# Design review: a three-helix minibinder against a YbjN domain-containing protein

The target is a YbjN domain-containing protein from Erythrobacteraceae; the sequence used may be only one domain of it. The binder is an 86-residue minibinder built from three helices. Every structure and every outcome below was computed by a structure prediction model, and none has been tested at the bench.

Target sequence: MFKAIASLTAITLFAAPTLSQENGLMISAADPQGIVSVMEMAGYEAELDQDGSDDPMIITELNGWQARVLFYGCDAESHDGCGSLQLLGGFDRAKPWTAEEAIQISAQYRYSSVWLDEEGDPFIQWDIVTGDGIPAKVYLRSLREFAQALSNAAAMVFEEENSEEGE

Starting design: SEALIEELKELLKLMKEARKEHKEELEELEEDGDADEDDLEEVKESLRVLDMNIKMADEVLKDDDATDEEKAEVIARMYFFFFVMN

Co-folded model of the target and the binder:
């Protein structure tokens, strides 16, 4: 009983039949909890929450920086059936960025689109269309690359702190 | 159950072997002046997840009060590594 149950339990976790396909386990913006589960199994923090429009949102931390996974293309009333994701990161800053600083990051690093809010606070984003689903491996690759872009942007932000006074 | 414990131990052995292989791959990539940065980061990510899973398995195996659900969850994470990440 013990060995047979343990073996069946491990096999019936059953990612294996899905993995007989080229790409294995799939994720979709229509299934936010599925994305949370994939992120947690890959070693990321992931907390499911809602944004200001009541659409799903995932709170995470990438390379020590706070980040969000935003959901778009959702039904306006149920907030279900979302079609795409946006990875989003931002920084606490003592002073605003210039447009030149934002352009440098966007031009220098892949997986980053930088914009400034009205106060000059930088946000870095990367959109992912999931459609009927994409492989979890593809999503995790995009997440890893975005996390690196976030670290690169953070290094630029703290370059001034080294030369100034973090007052 | 004893069956879950035995499966954890078998998977743990496989993960330690995989960790050794990934460490060797990382050393080769770091010595290669032409190594792709994306390949380096992928191997480093795999090593972090391997270390996490090995630690979780060790902790569950040492804990006499660990439930079968807790053991099965660690087994699931180990299979996720082999079938999704690796």
């Amino acid at each position: 009983m013990f060995k047979a149950i343990a073996s069946l339990t491990a096999i019936t976790l059953f990612a294996a039949p899905t993995l007989s396909q080229e790409n294995g386990l799939m994720i979709s913006a229509a299934d936010p909890q599925g994305i949370v589960s994939v992120m947690e199994m890959a070693g990321y923090e992931a907390e499911l929450d809602q944004d200001g429009s009541d659409d799903p949102m995932i709170i995470t931390e990438l390379n020590g920086w706070q980040a969000r996974v935003l959901f778009y293309g959702c039904d306006a009333e149920s907030h279900d059936g979302c079609g795409s994701l946006q990875l989003l990161g931002g920084f606490d800053r003592a002073k605003p960025w210039t447009a030149e600083e934002a352009i440098q990051i966007s031009a220098q690093y892949r997986y980053s689109s930088v914009w400034l809010d009205e106060e000059g606070d930088p946000f870095i984003q990367w959109d992912i269309v999931t459609g009927d689903g994409i492989p979890a491996k593809v999503y995790l690759r995009s997440l890893r690359e975005f996390a690196q872009a976030l670290s690169n942007a953070a290094a630029m932000v703290f370059e001034e702190e080294n030369s100034e006074e973090g007052e | 159950s004893e069956a879950l414990i035995e499966e954890l131990k078998e998977l743990l052995k496989l993960m330690k072997e995989a960790r050794k292989e990934h460490k060797e791959e990382l050393e080769e990539l770091e010595e290669d002046g032409d190594a792709d940065e994306d390949d380096l980061e992928e191997v480093k990510e795999s090593l972090r997840v391997l270390d996490m899973n090995i630690k979780m398995a060790d902790e569950v195996l040492k804990d006499d009060d660990a439930t079968d659900e807790e053991k099965a969850e660690v087994i699931a994470r180990m299979y996720f590594f082999f079938f999704v990440m690796n």

Both chains are numbered from 1. In the starting model, binder helices 2 and 3 made the listed contacts, while helix 1 made none. Binder F80 sat in the greasiest part of the site, against target L25, V38, M41, A42 and L140. Binder R77 lay on target M41, binder V49 and M85 met target A42, and binder M52 met target G43. Helix 2 also faced a charged stretch of the target. There, binder E42 lay against target R144, and binder E45 formed a salt bridge with R144 and a hydrogen bond with target Y44. Binder D38 sat close to target E145, which carries the same negative charge.

Each trial altered the working design, meaning the best version so far, and its changes were kept only if the prediction improved.

## Trial 1: E45Y, R77Y, F80I and F83K

This trial changed four binder residues: E45Y, R77Y, F80I and F83K. Together they were predicted to impair binding severely, and the working design stayed as it was. E45 had bonded to target Y44 and R144, R77 had covered M41, F80 had filled the greasy pocket, and F83 had only grazed L19. The variant settled into no reliable pose, so its new contacts cannot be read. The loss of F80's aromatic bulk may have contributed, but the four changes were not separated.

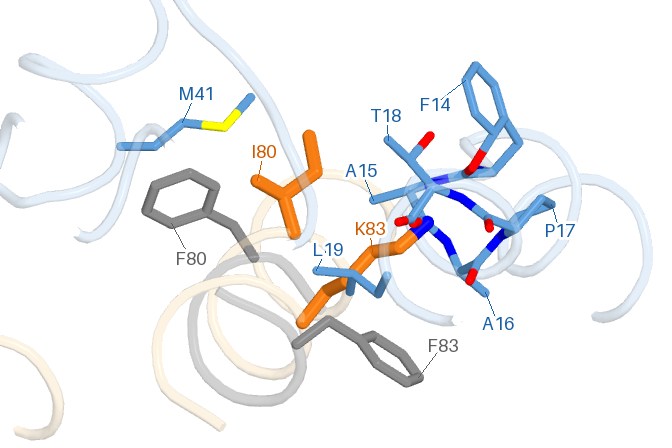
Binder changes F80I and F83K near target residues F14, A15, A16, P17, T18, L19 and M41, with the old side chains in gray, the new ones in orange and the target in blue; the variant is laid onto the earlier pose. Here and below, any dashes link polar atoms that lie close in one sampled model; only those that persist from model to model count as bonds in the text.

## Trial 2: A3L and R77L

The next pair was A3L on helix 1 and R77L on helix 3. It was expected to hurt binding badly, and neither change was kept. A3 had no steady contact with the target, while R77 lay against target M41. Leucine would seem compatible with methionine, so the earlier contacts do not explain the result, and the variant gave no dependable pose to consult.

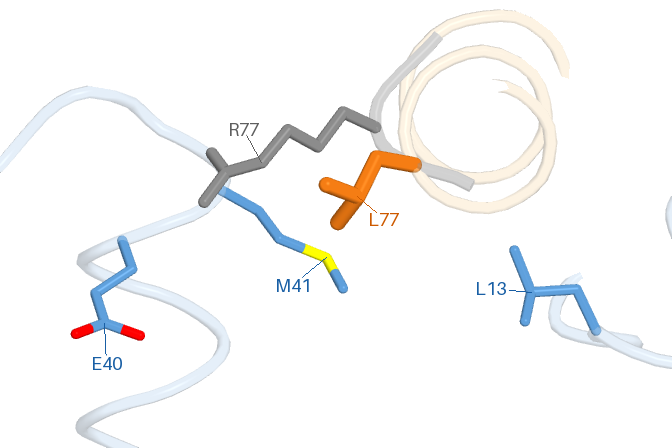
Binder change R77L beside target residues L13, E40 and M41, with the variant laid onto the earlier pose.

## Trial 3: E2W and D38N

Here E2W altered the start of helix 1 and D38N altered helix 2. Predicted binding was about the same, so the working design was left alone. W2 found no more of the target than E2 had. At position 38, asparagine removed the negative charge beside target E145 but made only light contact with target R141, R144 and E145, and the binder shifted in its pose. Easing the charge clash probably brought little because no firm contact replaced it.

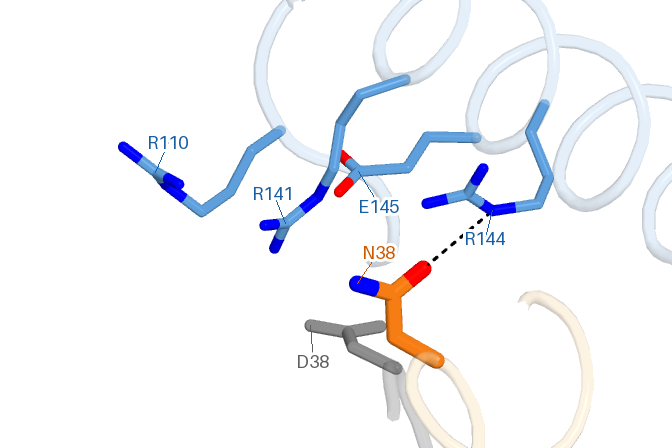
Binder change D38N among target residues R110, R141, R144 and E145.

## Trial 4: A76T and R77Y

Two neighbours on helix 3 changed together, A76T and R77Y. They were predicted to improve binding by a large margin, and both were carried forward. T76 gained a light touch on target P17 and M41, where A76 had made no steady contact. Y77 still lay on M41, as R77 had, but now with an aromatic ring. That ring probably suits methionine better than a charged arginine does, though the trial does not separate Y77 from T76.

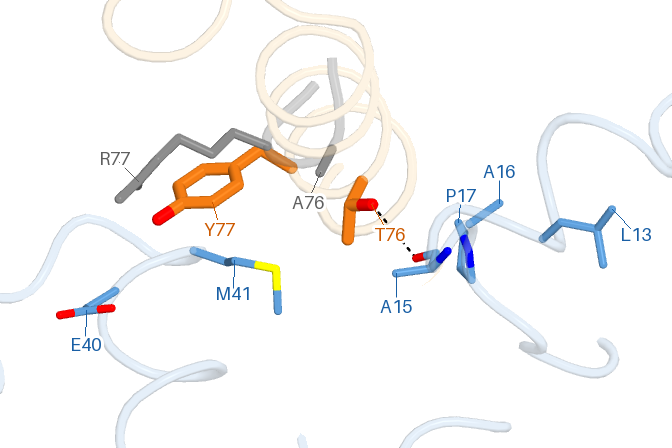
Binder changes R77Y and A76T near target residues L13, A15, A16, P17, E40 and M41.

## Trial 5: E27D, D38I, E45Q and E69A

This set comprised E27D on helix 1, D38I and E45Q on helix 2, and E69A on helix 3. It was predicted to improve binding plainly, and all four joined the working design. Positions 27 and 69 had no steady target contact before or after. D38 had by now paired with target R141 while still crowding E145; I38 instead lay against R141, E145 and Q148. Q45 gave up the salt bridge to R144 but hydrogen-bonded to Y44, R144 and the backbone of A42. Binder E41 also came to rest on R144, while F80 lost L140. Removing the like charge near E145 may have helped, but credit cannot be divided among the four.

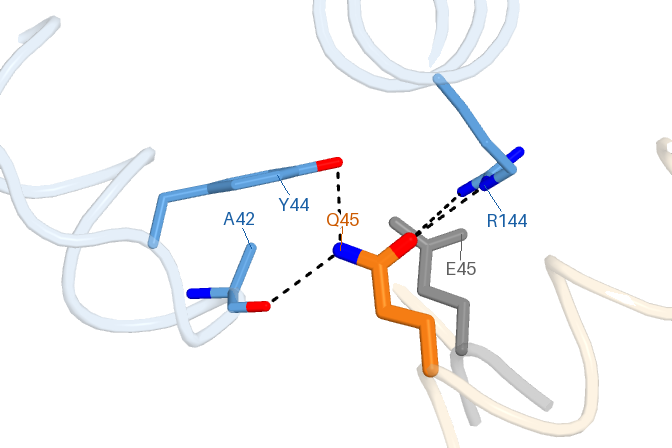
Binder change E45Q beside target residues A42, Y44 and R144.

## Trial 6: I38Q, E41M, T76R and V84F

Helix 2 received I38Q and E41M, and helix 3 received T76R and V84F. The combination was expected to hurt binding severely and was dropped. I38 had covered R141, E145 and Q148 of the target, E41 had lain on R144, T76 had brushed M41, and V84 had nestled against L25 and A136. No trustworthy pose came back for the variant. Phenylalanine is much larger than valine and may not have fitted at position 84, but any of the four could have done the damage.

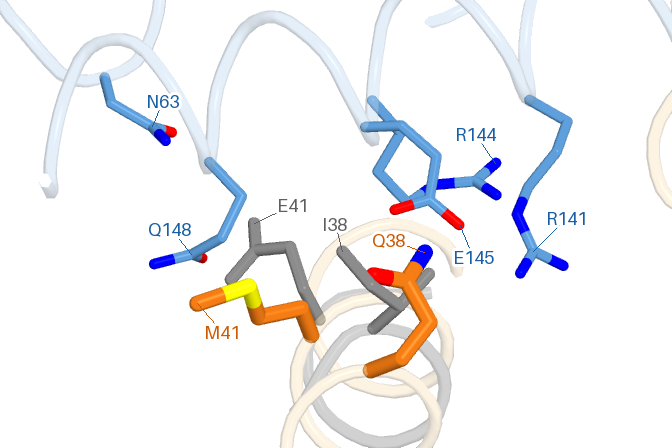
Binder changes I38Q and E41M near target residues N63, R141, R144, E145 and Q148, with the variant laid onto the earlier pose.

## Trial 7: E25K and M85F

E25K changed helix 1 and M85F changed the end of helix 3. Binding was predicted to be much impaired, so both were set aside. Position 25 had no steady contact in either version. M85 had rested firmly on target A42, whereas F85 made only light contact with A42 and R144. The binder shifted, and E37 and E41 lost their contacts with target Q148 and R144. A rigid ring may sit less easily against A42 than methionine's flexible chain.

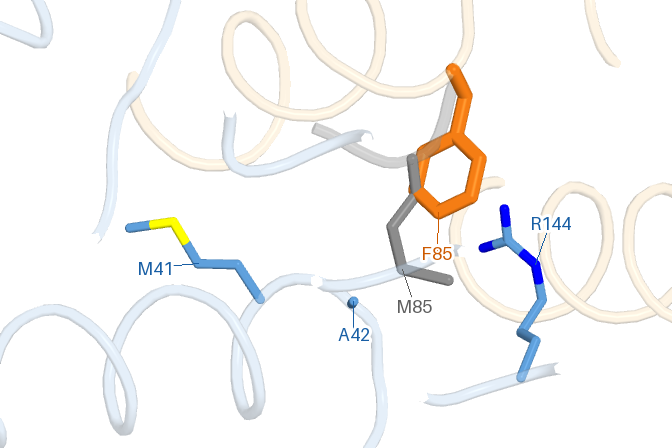
Binder change M85F near target residues M41, A42 and R144.

## Trial 8: E37F, E41D, Y77T and F80Y

The changes were E37F and E41D on helix 2, with Y77T and F80Y on helix 3. They were predicted to impair binding greatly, and none was retained. In the working design, E37 met target Q148, E41 met R144, Y77 covered M41, and F80 packed against V38, M41 and A42. The variant's pose was too uncertain to show what replaced these contacts. Tyrosine would bring a polar hydroxyl into F80's greasy surroundings, which is one possible reason among several.

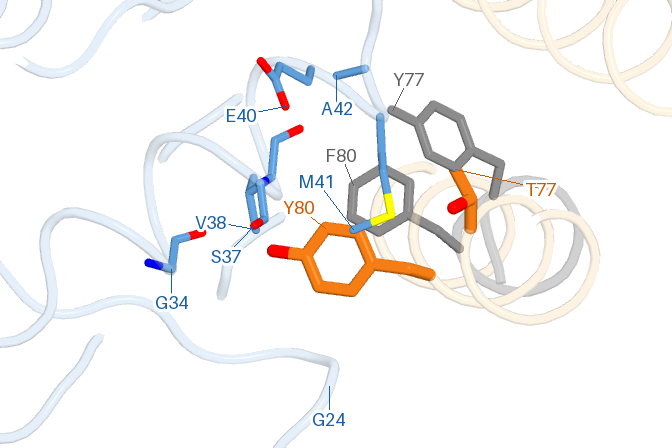
Binder changes F80Y and Y77T near target residues G24, G34, S37, V38, E40, M41 and A42, with the variant laid onto the earlier pose.

## Trial 9: E24A and F83A

This pair trimmed two side chains, E24A on helix 1 and F83A on helix 3. The model expected it to hurt binding severely, and the working design was unchanged. Neither position had a steady target contact before or after, yet the binder took up a different pose. The contacts do not explain the result, and the trial cannot say which change mattered.

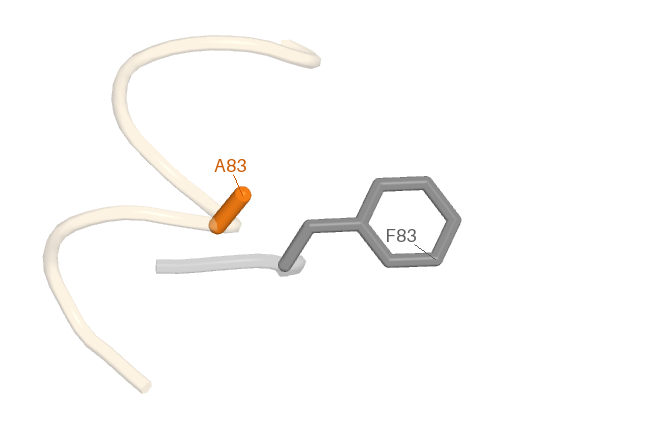
Binder change F83A, with the old binder laid onto the new pose and no target residue close enough to be drawn.

## Trial 10: V74A and M85F

M85F returned, this time beside V74A, also on helix 3. Binding was again predicted to suffer badly, and neither change was adopted. V74 had no steady target contact, while M85 lay on target A42. The variant's pose could not be relied on. With a different partner from trial 7, the poor result is consistent with phenylalanine being a bad fit at position 85, though it was never tried alone.

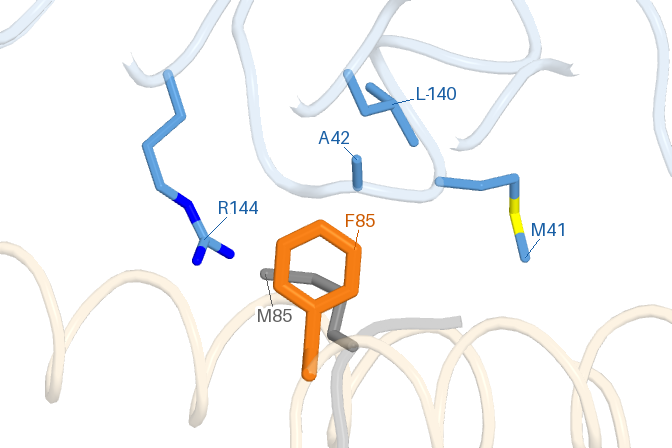
Binder change M85F near target residues M41, A42, L140 and R144.

## Trial 11: I38V and E42N

Both changes fell on helix 2: I38V and E42N. They were predicted to impair binding plainly, and the working design kept I38 and E42. V38 still lay against target E145 and Q148 but lost R141, perhaps because valine is smaller than isoleucine. N42 stayed on R144 and added a hydrogen bond to it. Elsewhere, F80 regained L140, but E37 lost Q148 and Q45 lost its contacts with Y44.

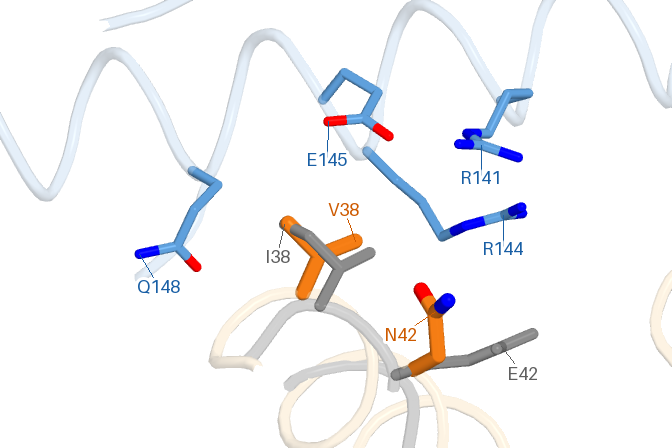
Binder changes I38V and E42N near target residues R141, R144, E145 and Q148.

## Trial 12: I38L, V49A, Y77F and F80I

Four hydrophobic or aromatic positions changed at once: I38L, V49A, Y77F and F80I. The set was expected to hurt binding severely and went no further. Before it, I38 covered target R141, E145 and Q148, V49 met A42, Y77 lay on M41, and F80 packed against V38, M41 and A42. The variant had no dependable pose. V49A and F80I both remove bulk from a greasy surface, which may account for part of the loss.

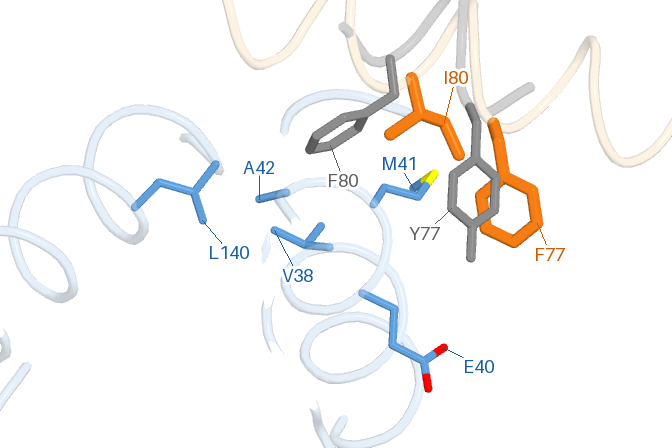
Binder changes F80I and Y77F near target residues V38, E40, M41, A42 and L140, with the variant laid onto the earlier pose.

## Trial 13: I38P, E41Q, E42A and F83K

I38P, E41Q and E42A altered helix 2, and F83K altered helix 3. Binding was predicted to be severely impaired, so the working design stood. I38 had lain against target R141, E145 and Q148, and both E41 and E42 against R144; F83 had no steady contact. The new pose was unreliable. Proline fits poorly inside a helix, so I38P is a likely contributor, though not an isolated one.

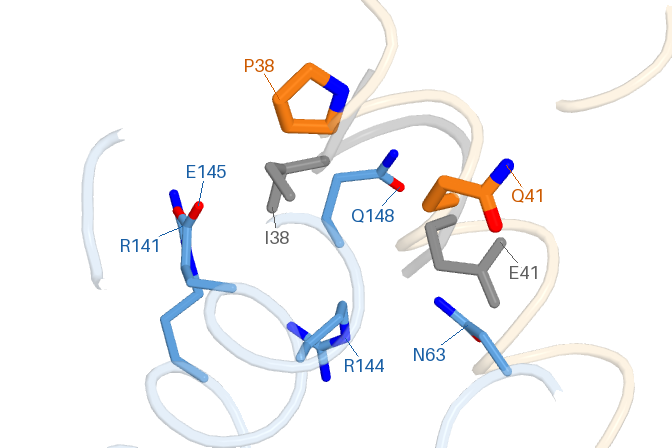
Binder changes I38P and E41Q near target residues N63, R141, R144, E145 and Q148, with the variant laid onto the earlier pose.

## Trial 14: E10K, K23Q, D58E and A72Q

This trial combined E10K, K23Q, D58E and A72Q, spread over all three helices. It was predicted to leave binding about level, and the changes were not carried forward. None of the four positions had a steady target contact in either version, which probably explains the small effect. Some contacts were reshuffled nonetheless: I38 exchanged target Q148 for R144, E37 lost Q148, and E41 lost R144.

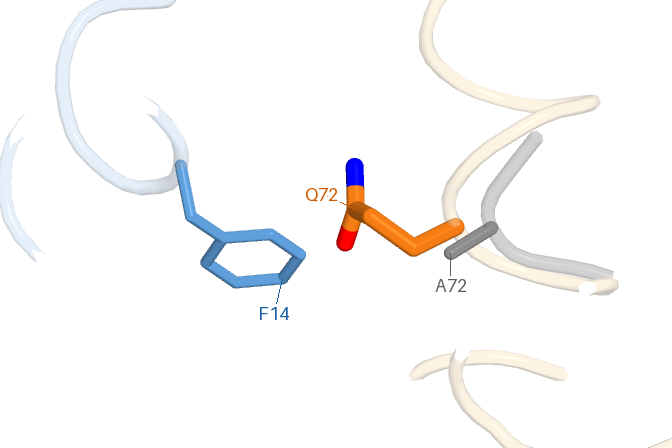
Binder change A72Q near target residue F14.

## Trial 15: L8V and F83A

F83A came back, now paired with L8V on helix 1. The pair was predicted to improve binding plainly, and both changes entered the working design. Position 8 had no steady target contact before or after, while A83 lightly touched target L19. The binder shifted, and its D39 formed a salt bridge with target R141. That added charge pairing may be part of the gain. Since F83A had accompanied a poor result beside E24A, its effect appears to depend on its partners.

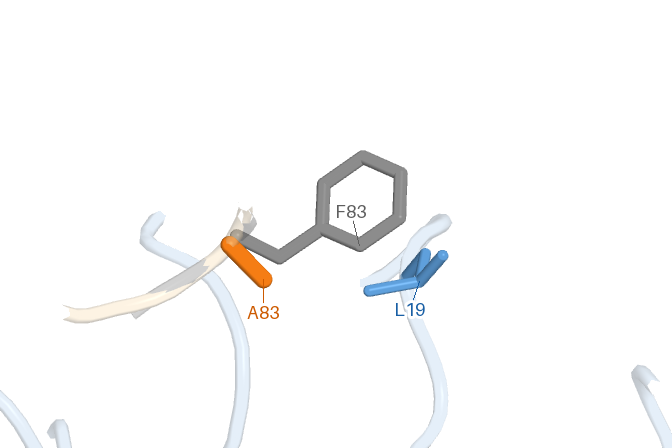
Binder change F83A near target residue L19, with the old binder laid onto the new pose.

## Trial 16: I38V and V84A

I38V was tried again, together with V84A. The two were expected to hurt binding severely, and the working design kept I38 and V84. I38 had covered target R141, E145 and Q148, and V84 had packed against A136 and K137. No reliable pose emerged. Both changes shorten a side chain that touched the target, so lost contact surface is a reasonable inference.

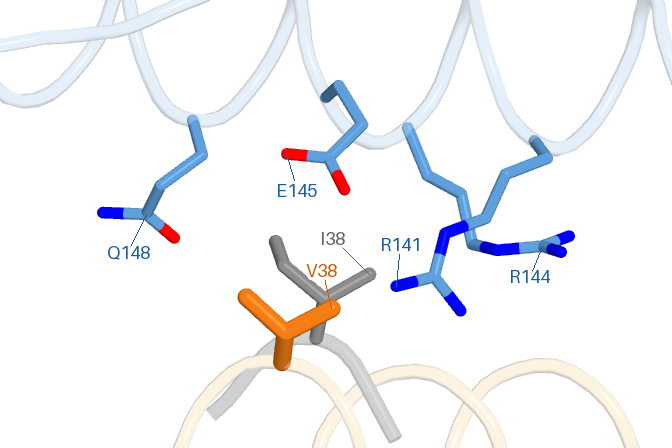
Binder change I38V near target residues R141, R144, E145 and Q148, with the variant laid onto the earlier pose.

## The best design

The best design was the one produced by trial 15. It carries L8V, E27D, D38I, E45Q, E69A, A76T, R77Y and F83A, and is predicted to bind far better than the starting design, in a confidently modelled pose.

Final design: SEALIEEVKELLKLMKEARKEHKEELDELEEDGDADEIDLEEVKQSLRVLDMNIKMADEVLKDDDATDAEKAEVITYMYFFFAVMN

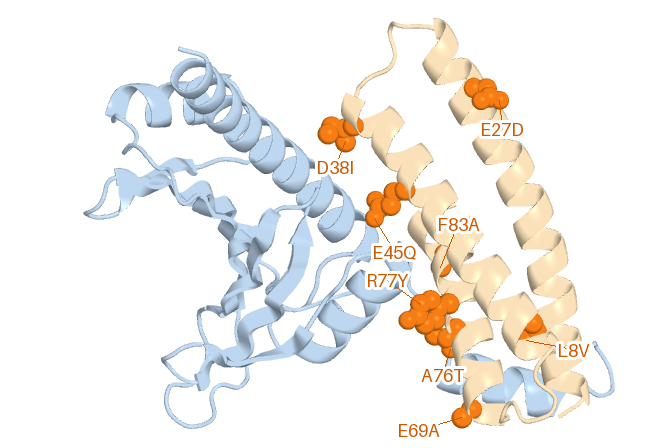
The whole final complex, with the target in pale blue, the binder in pale orange and the side chains that differ from the start shown as orange spheres.

## What this target wants from a binder

The predictions favor a greasy helix 3 set against target L25, V38, M41 and A42. Phenylalanine at binder position 80 is the centre of that surface; isoleucine and tyrosine there appeared only in failing groups. Position 77 favors tyrosine over M41, though its gain came with T76, and leucine, threonine and phenylalanine were never tested alone. Methionine at 85 has firmer support, since phenylalanine failed beside two different partners. Valine at 84, against A136 and K137, looks best left alone: both larger and smaller replacements came in poor combinations. Valine at 49 meets A42, and its one replacement, alanine, came in a failing group of four.

Helix 2 needs to suit a more charged surface. Isoleucine at 38 is favored beside R141, E145 and Q148; valine, leucine, glutamine and proline all accompanied losses, and an acidic residue there sits too near E145. Glutamate at 42 pairs with R144, and neither asparagine nor alanine came with a gain. Glutamine at 45 bonds well with Y44, R144 and the backbone of A42, although glutamate also made good contacts. E37 and D39 add polar contacts with Q148 and R141.

Position 83 seems to accept alanine in the right company, while lysine appeared only in failing groups. Changes away from the interface offer no sure gain: some were neutral, but one pair without steady contacts altered the whole pose. The predictions favor keeping F80, M85 and V84, matching charges carefully around R141, R144 and E145, and testing changes singly where doubt remains.